The target is a STAS domain-containing protein from Gammaproteobacteria.

Target sequence: MFGNEWMTTHMAESITYQLEKFSDISKAESLHEKLESYLNDGVNVSIDASQVERIDTSAMQILLSLFATMEKQHMQYSISNPSEPFVKAASLLGVSEFLKLQH

Starting minibinder sequence: MSLKEKLVEIAEEIVEEEGLSPFDFNTTLEFIKLFNEKMLELFKEEPELKKEYEELVEEEKMQSGSGIDEDGRLVILRRKDGEWEIVSVSKLSQ

The predicted pose of the binder on its target:
Amino acid sequence: MFGNEWMTTHMAESITYQLEKFSDISKAESLHEKLESYLNDGVNVSIDASQVERIDTSAMQILLSLFATMEKQHMQYSISNPSEPFVKAASLLGVSEFLKLQH
Amino acid sequence: MSLKEKLVEIAEEIVEEEGLSPFDFNTTLEFIKLFNEKMLELFKEEPELKKEYEELVEEEKMQSGSGIDEDGRLVILRRKDGEWEIVSVSKLSQ
């Protein structure tokens, strides 16, 4: 967090990160690295899941860990515009409530 | 001890001894890797548990067909009512 002091006055803003169409294990490290930069910068995050056609359990676990960590740090997070495949995957995995999915 | 209990024990060991939580963003990748290694090691020692794992995946499989990469399965754990619960099972490719 040290190098992000100039970002402190902007911490009320959020960044939208758009999940790729296919979020699988081969992309788990790159997904983690990108989201890590937001977490380190103290930026609130909106995850746009509108393009998701397939998401595997590794990507879902990374999202769960991000949100749990942001919750502990009192940061704001959400899933925006979740696609039907995303909603169905979250429902099948039993994590819809944890991810704050609506309706 | 059942497979589910052994998998929870592995997860608890990783959290307690290695300090790697699946619900901490900074440690979840290391947790996933180590959990997979320990699970594969368990299956080498107790091959009957591998079959039980496959049956567990089938029993828990409300995930069939919907955006889940069958090559990259991993155990997803959550904490419910003070206890660890297996939500899904998967393994990481190396």
């Amino acid at each position: 967090m040290f190098g992000n002091e100039w970002m402190t006055t902007h911490m009320a803003e959020s960044i939208t990160y758009q999940l790729e169409k296919f979020s699988d294990i081969s992309k788990a490290e790159s997904l983690h690295e990108k989201l890590e930069s937001y977490l380190n910068d103290g930026v609130n995050v909106s995850i746009d899941a509108s393009q998701v056609e397939r998401i595997d359990t590794s990507a879902m676990q990374i999202l769960l860990s991000l949100f749990a960590t942001m919750e502990k740090q009192h940061m704001q997070y959400s899933i925006s515009n979740p696609s039907e495949p995303f909603v169905k995957a979250a429902s099948l995995l039993g994590v819809s409530e944890f991810l704050k999915l609506q309706h | 001890m059942s497979l589910k209990e052994k998998l929870v024990e592995i997860a608890e060991e990783i959290v307690e001894e290695e300090g790697l939580s699946p619900f901490d963003f900074n440690t979840t990748l290391e947790f996933i890797k180590l959990f997979n290694e320990k699970m594969l090691e368990l299956f080498k020692e107790e091959p009957e548990l591998k079959k039980e794992y496959e049956e567990l995946v089938e029993e828990e499989k409300m995930q069939s067909g919907s955006g889940i990469d069958e090559d990259g399965r991993l155990v997803i754990l959550r904490r419910k009512d003070g206890e660890w619960e297996i939500v899904s099972v998967s393994k990481l490719s190396q």

Every structure and every statement about binding here comes from computation, not from measurement.

## Variant 1: L77→M

With L77→M, the binder ranks about level with the starting design. The loop residue L77 only grazes target Q61, and methionine finds no consistent partner, while binder L74 loses its contact with target S58. The starting design remains the current lead.

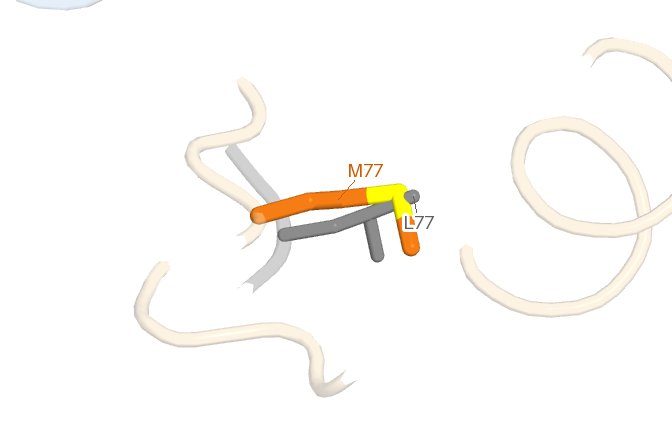
L77→M, with the old side chain gray and the new one orange; target residues, blue in these close-ups, are too distant to be drawn here. Throughout, dashed lines are the polar contacts of just the one model drawn; only those that persist from model to model count as bonds in the text.

## Variant 2: S66→F

The substitution S66→F leaves the ranking essentially unchanged. Serine in this loop brushes target I55, P85 and A89, whereas phenylalanine hydrogen-bonds to target T57 through its backbone. The binder repositions, gaining contacts with target I25, A28 and L92 but loosening others at T57 and S58. These changes may cancel, and the substitution is not kept.

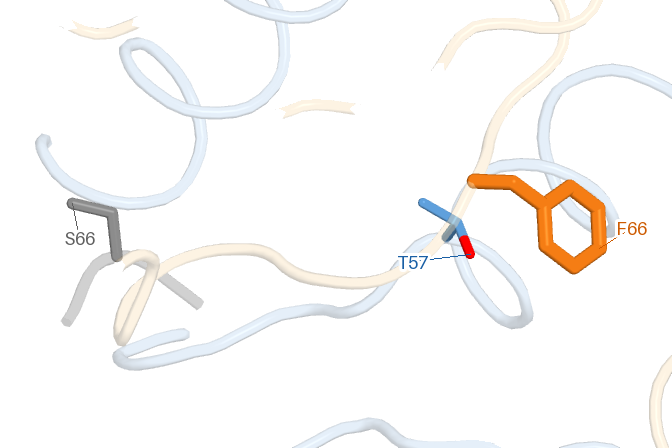
S66→F beside target T57, with the old binder overlaid on the new pose.

## Variant 3: L77→V

L77→V scores on a par with the current lead. The binder moves, and valine lies near target Q61, L64 and L93 without settling against any of them. One marginal hydrophobic side chain replaces another, and leucine stays.

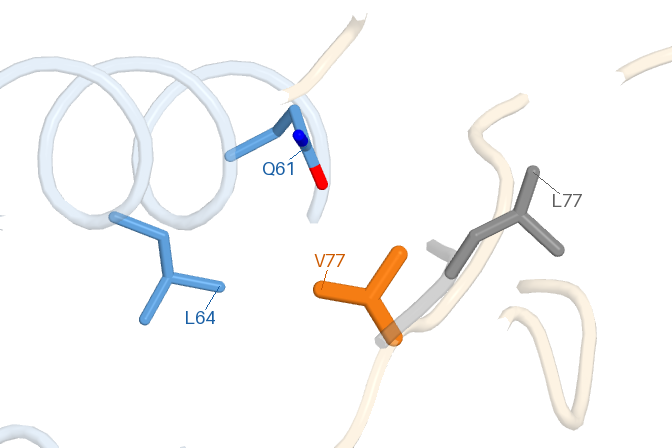
L77→V with target Q61 and L64.

## Variant 4: I68→E/R78→E

By the model, I68→E/R78→E is about as likely to bind as the current lead. Binder position 68 loses its faint contacts with target residues R54 to T57. On the first strand, R78 donates a hydrogen bond to the backbone of target G94, which a glutamate carboxylate cannot do. The binder shifts, and its S90 stops resting on target T57. The contacts do not explain why these losses are tolerated, and neither substitution is kept.

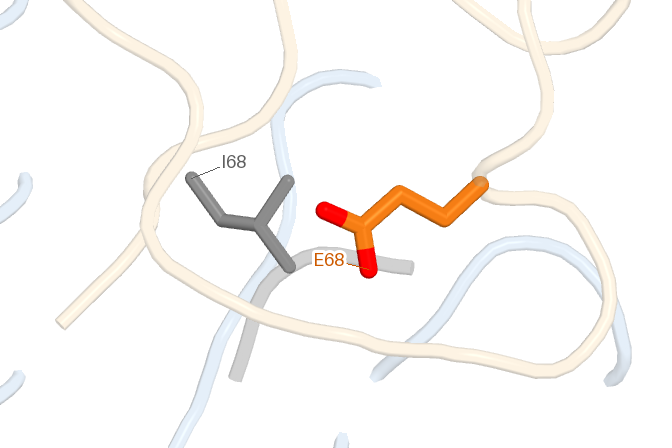
I68→E, with the old binder overlaid on the new pose and no target residue near enough to draw.

## Variant 5: L74→E

The ranking holds steady with L74→E. Leucine in this loop lies against target T57, S58 and Q61, while glutamate only skims T57. The binder moves, and again its S90 leaves target T57. The leucine contacts therefore seem dispensable, but glutamate offers no advantage and is dropped.

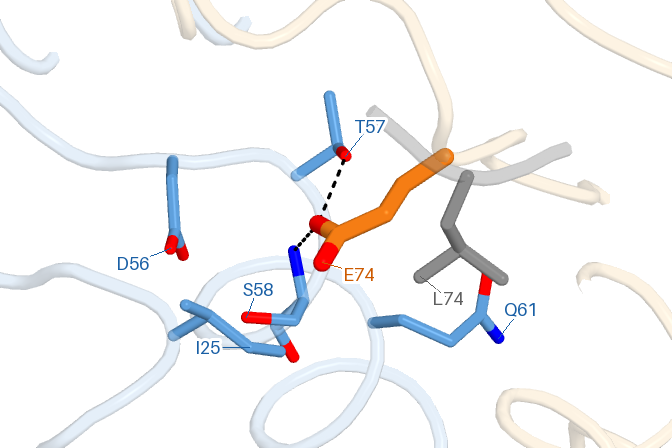
L74→E with target I25, D56, T57, S58 and Q61.

## Variant 6: D24→N/S66→Y

D24→N/S66→Y scores neither above nor below the current lead. Binder position 24 stays at the fringe of target S65 and T69, charged or not. Y66 repeats the backbone hydrogen bond to target T57 seen with phenylalanine, and the binder again trades contacts at target T57 and S58 for new ones at I25 and A28. Neither variant with an aromatic residue at 66 is carried forward.

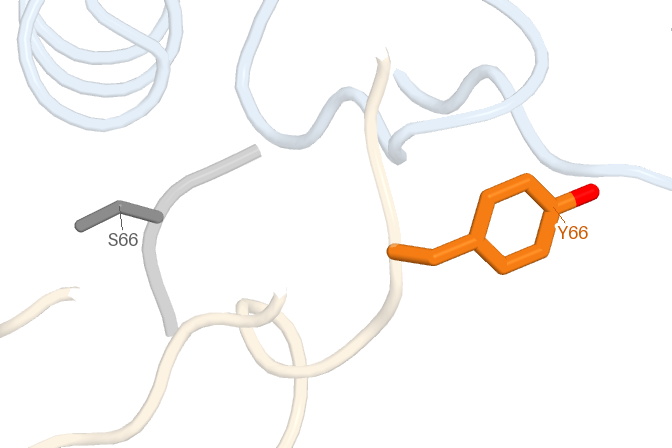
S66→Y, with the old binder overlaid on the new pose and no target residue within drawing range.

## Variant 7: P22→L

P22→L makes the binder far less likely to bind, by the model. The backbone of P22 hydrogen-bonds to target Q61, but with leucine the binder cannot be placed reliably at all. Proline restricts backbone rotation, so it may hold this loop in the shape the target accepts. Proline stays.

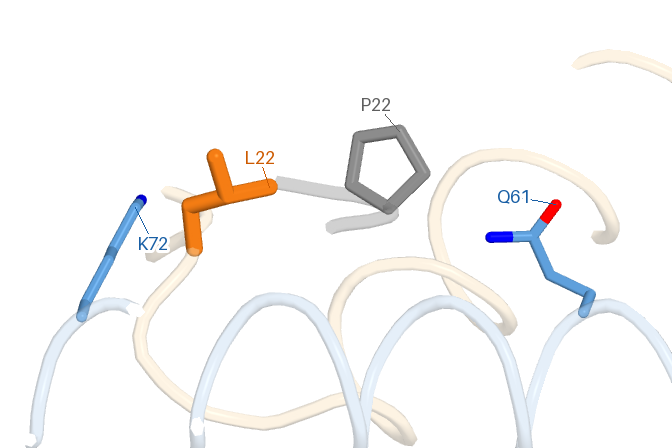
P22→L with target Q61 and K72, the variant overlaid on the earlier design's pose.

## Variant 8: F25→P

F25→P ranks plainly lower. In the same loop, F25 nestles among target H32, L35, E36, L39, S65, L66 and T69, and its backbone hydrogen-bonds to H32 and T69. The proline variant has no trustworthy bound arrangement. Proline is too small to fill the space of an aromatic ring and has no backbone NH to donate, so both packing and hydrogen bonding probably suffer. Phenylalanine is retained.

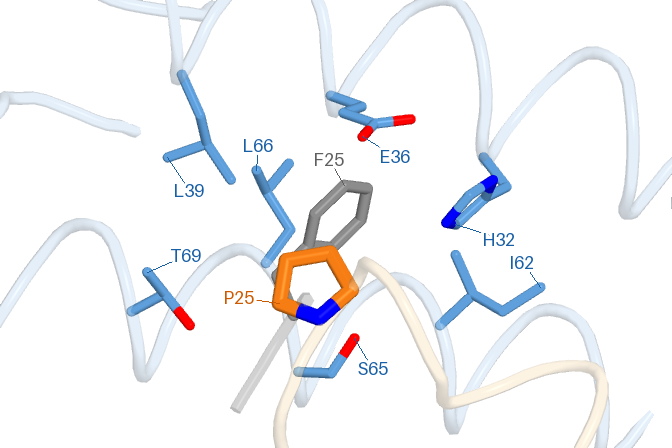
F25→P with target H32, E36, L39, I62, S65, L66 and T69.

## Variant 9: D71→N/V87→P

The pair D71→N/V87→P is predicted to stabilize the complex. Binder position 71 has no lasting target contact in either form. At 87, valine hovers near target L93, G94 and V95, while proline rests firmly against L93. A rigid, nonpolar ring plausibly suits this hydrophobic patch, although this variant cannot separate the two substitutions. Both enter the current lead.

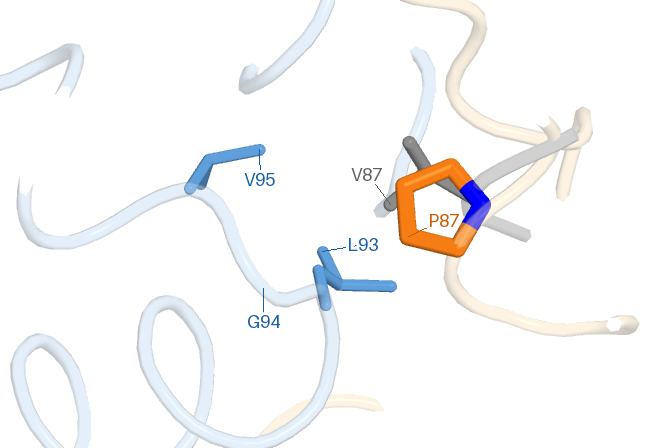
V87→P with target L93, G94 and V95.

## Variant 10: F23→M

F23→M scores above the current lead. Phenylalanine makes only glancing contact with target Q61, S65, A68 and T69, whereas methionine lies against target L64 and F98. Its flexible, unbranched side chain can probably reach hydrophobic surface that a stiff ring cannot. M23 is carried forward.

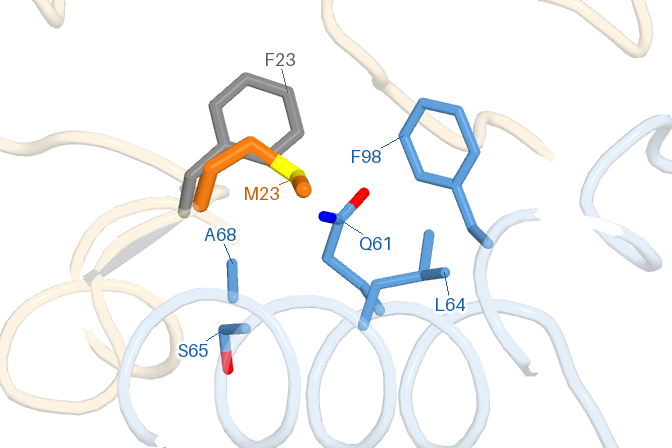
F23→M with target Q61, L64, S65, A68 and F98.

## Variant 11: R78→V

With R78→V, the binder is more likely to bind, by the model. Arginine's hydrogen bond to the backbone of target G94 gives way to nonpolar contact between valine and target F98. Binder M23 lets go of F98, and binder K33 parts from target E29. Since the earlier variant carrying glutamate at 78 was neutral, the gain probably comes from adding a hydrophobic, strand-favoring residue rather than simply removing arginine. V78 joins the current lead.

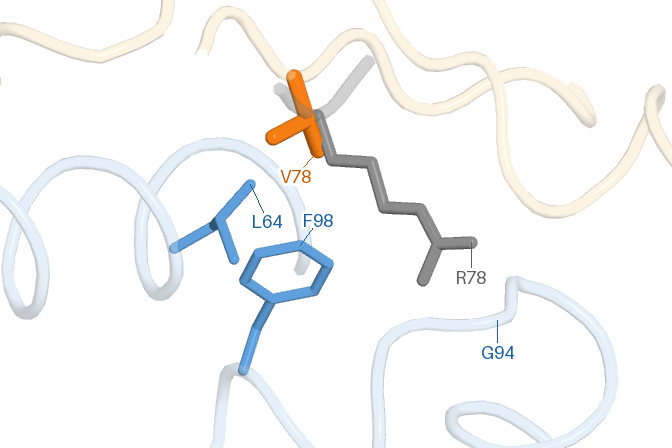
R78→V with target L64, G94 and F98.

## Variant 12: E85→N

E85→N scores below the current lead. This position on the binder's second strand has no persistent target contact with either side chain, so the contacts do not explain the drop. Glutamate is kept.

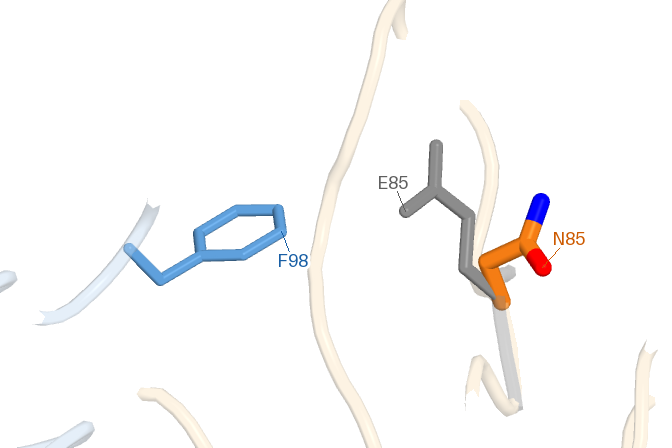
E85→N with target F98.

## Variant 13: S64→L/S88→E

The model predicts that S64→L/S88→E destabilizes the complex. On the third helix, position 64 exchanges light contact with target K88 and L92 for equally light contact with T57 and L93. Binder S88 sits against target L93, but glutamate there disengages. As the binder moves, its I76 leaves target V95 and its V78 leaves target F98, though a close approach of like charges between binder D69 and target D56 is relieved. A charge beside L93 may be unfavorable, but either substitution could be responsible, and both are dropped.

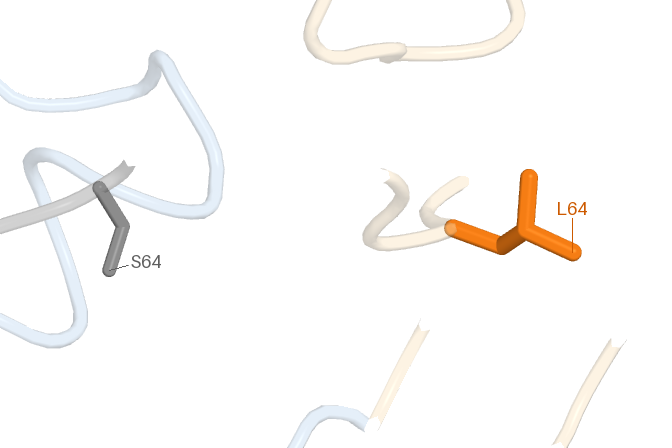
S64→L, with the old binder overlaid on the new pose and no target residue close enough to show.

## Variant 14: L77→Y

L77→Y ranks lower. In the current lead, the backbone of L77 hydrogen-bonds to target Q61, a residue that tyrosine merely brushes. The binder shifts and gains a contact with target L92, but its I76, V78 and S88 come away from target V95, F98 and L93, respectively. Methionine and valine were tolerated in the starting design, so the bulky ring may be what displaces this segment. Leucine stays.

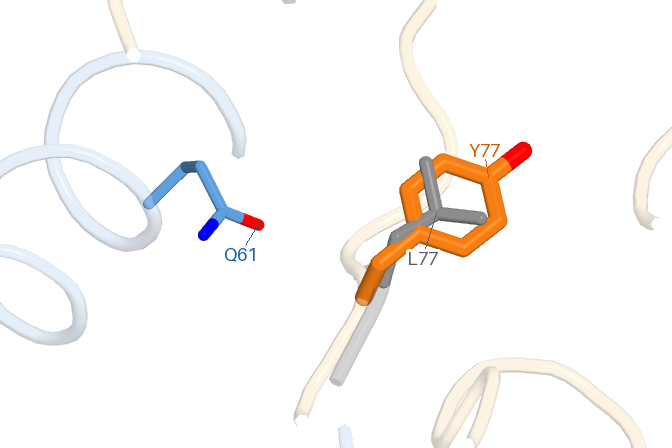
L77→Y with target Q61.

## Variant 15: L74→Q

L74→Q ranks higher. By this stage, L74 makes only slight contact with target T57. Glutamine lies against target T57 and S58 and forms a backbone hydrogen bond to T57, while binder I76 loses contact with target V95. A neutral polar side chain seems to suit these hydroxyl-bearing residues. Glutamate brought no gain here, perhaps because target D56 is nearby, although it was tried in the starting design. Q74 becomes part of the current lead.

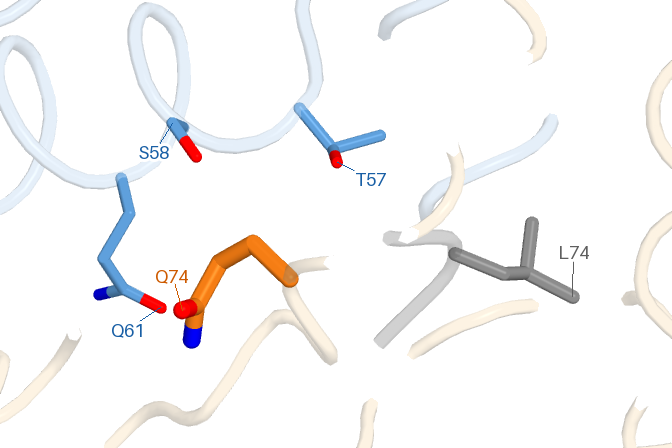
L74→Q with target T57, S58 and Q61, the old binder overlaid on the new pose.

## Variant 16: T28→I/S88→G

By the model, T28→I/S88→G is less likely to bind. On the second helix, isoleucine keeps threonine's contacts with target I62 and S65 and adds Q61. Glycine at 88 preserves a backbone-to-backbone hydrogen bond with target L93, but loses serine's packing there and its hydrogen bond to the backbone of target L92. Binder M23 also leaves target L64. Both variants that replace S88 score below their leads, which suggests that serine matters, though neither isolates it. The pair is not kept.

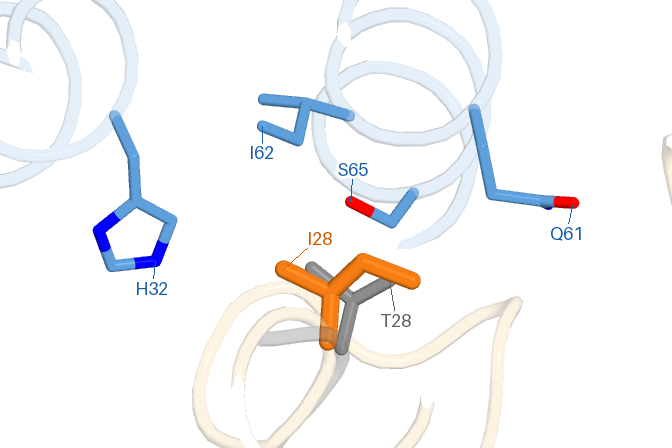
T28→I with target H32, Q61, I62 and S65.

## Variant 17: P87→A

P87→A scores far below the current lead. Proline now rests against target G94, whereas alanine only skims target L93 and V95. Binder S88 loses its packing against target L93, and the distant P22 loses its packing against target Q61. This single substitution supports a role for proline in the earlier gain from D71→N/V87→P, probably by shaping the loop for its neighbors. P87 stays.

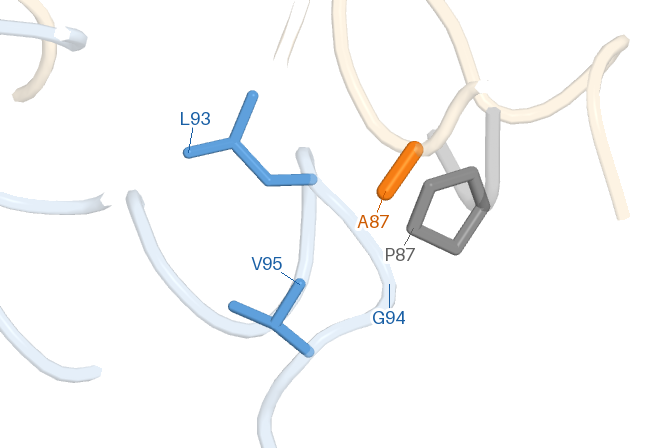
P87→A with target L93, G94 and V95.

## Variant 18: E60→L

E60→L makes no clear difference to the ranking. On the third helix, glutamate sits at the edge of target L92 and L93, and leucine makes closer contact with L92. The chemistry matches, but an extra hydrophobic contact does not guarantee a predicted gain. The substitution is not kept.

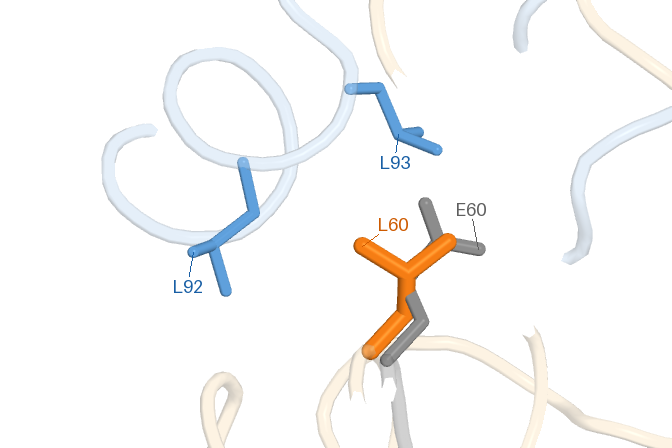
E60→L with target L92 and L93.

## The final design and what the target favors

The best design is variant 15, which carries F23→M/D71→N/L74→Q/R78→V/V87→P. It ranks far higher than the starting design, and its interface is predicted with confidence.

Final sequence: MSLKEKLVEIAEEIVEEEGLSPMDFNTTLEFIKLFNEKMLELFKEEPELKKEYEELVEEEKMQSGSGIDENGRQVILVRKDGEWEIPSVSKLSQ

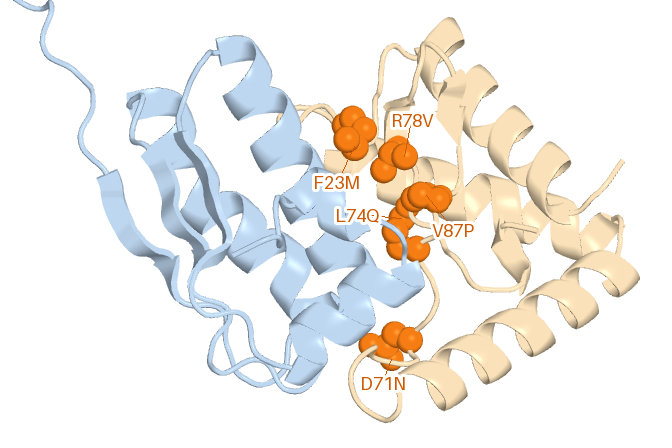
The final complex, with the target pale blue, the binder pale orange and the side chains that differ from the start as orange spheres.

The predictions favor a large hydrophobic anchor, binder F25, in the pocket lined by target H32, L35, L39, I62 and L66. In the same loop, they favor proline at 22, whose backbone bonds to target Q61, and a flexible nonpolar methionine at 23 against target L64 and A68. Binder T28, L29 and I32 extend this contact across target E29, H32, Q61, I62 and S65.

Around target T57 and S58, the model prefers a neutral polar glutamine at binder 74. The following stretch is aliphatic: binder I76 meets target M60 and L93, L77 bonds through its backbone to target Q61, and V78 covers target F98. Along target L92 to G94, the predictions favor a rigid proline at binder 87 and probably a small hydrogen-bonding serine at 88, with the backbones of binder S88 and V89 bonding to the target's backbone.

The changes to avoid, according to the predictions, are replacing either of these prolines, putting proline in place of the F25 anchor, and placing a bulky aromatic residue at 77. Replacing binder S88 also looks risky, as does replacing binder E85 with asparagine, even though that position has no consistent contact with the target.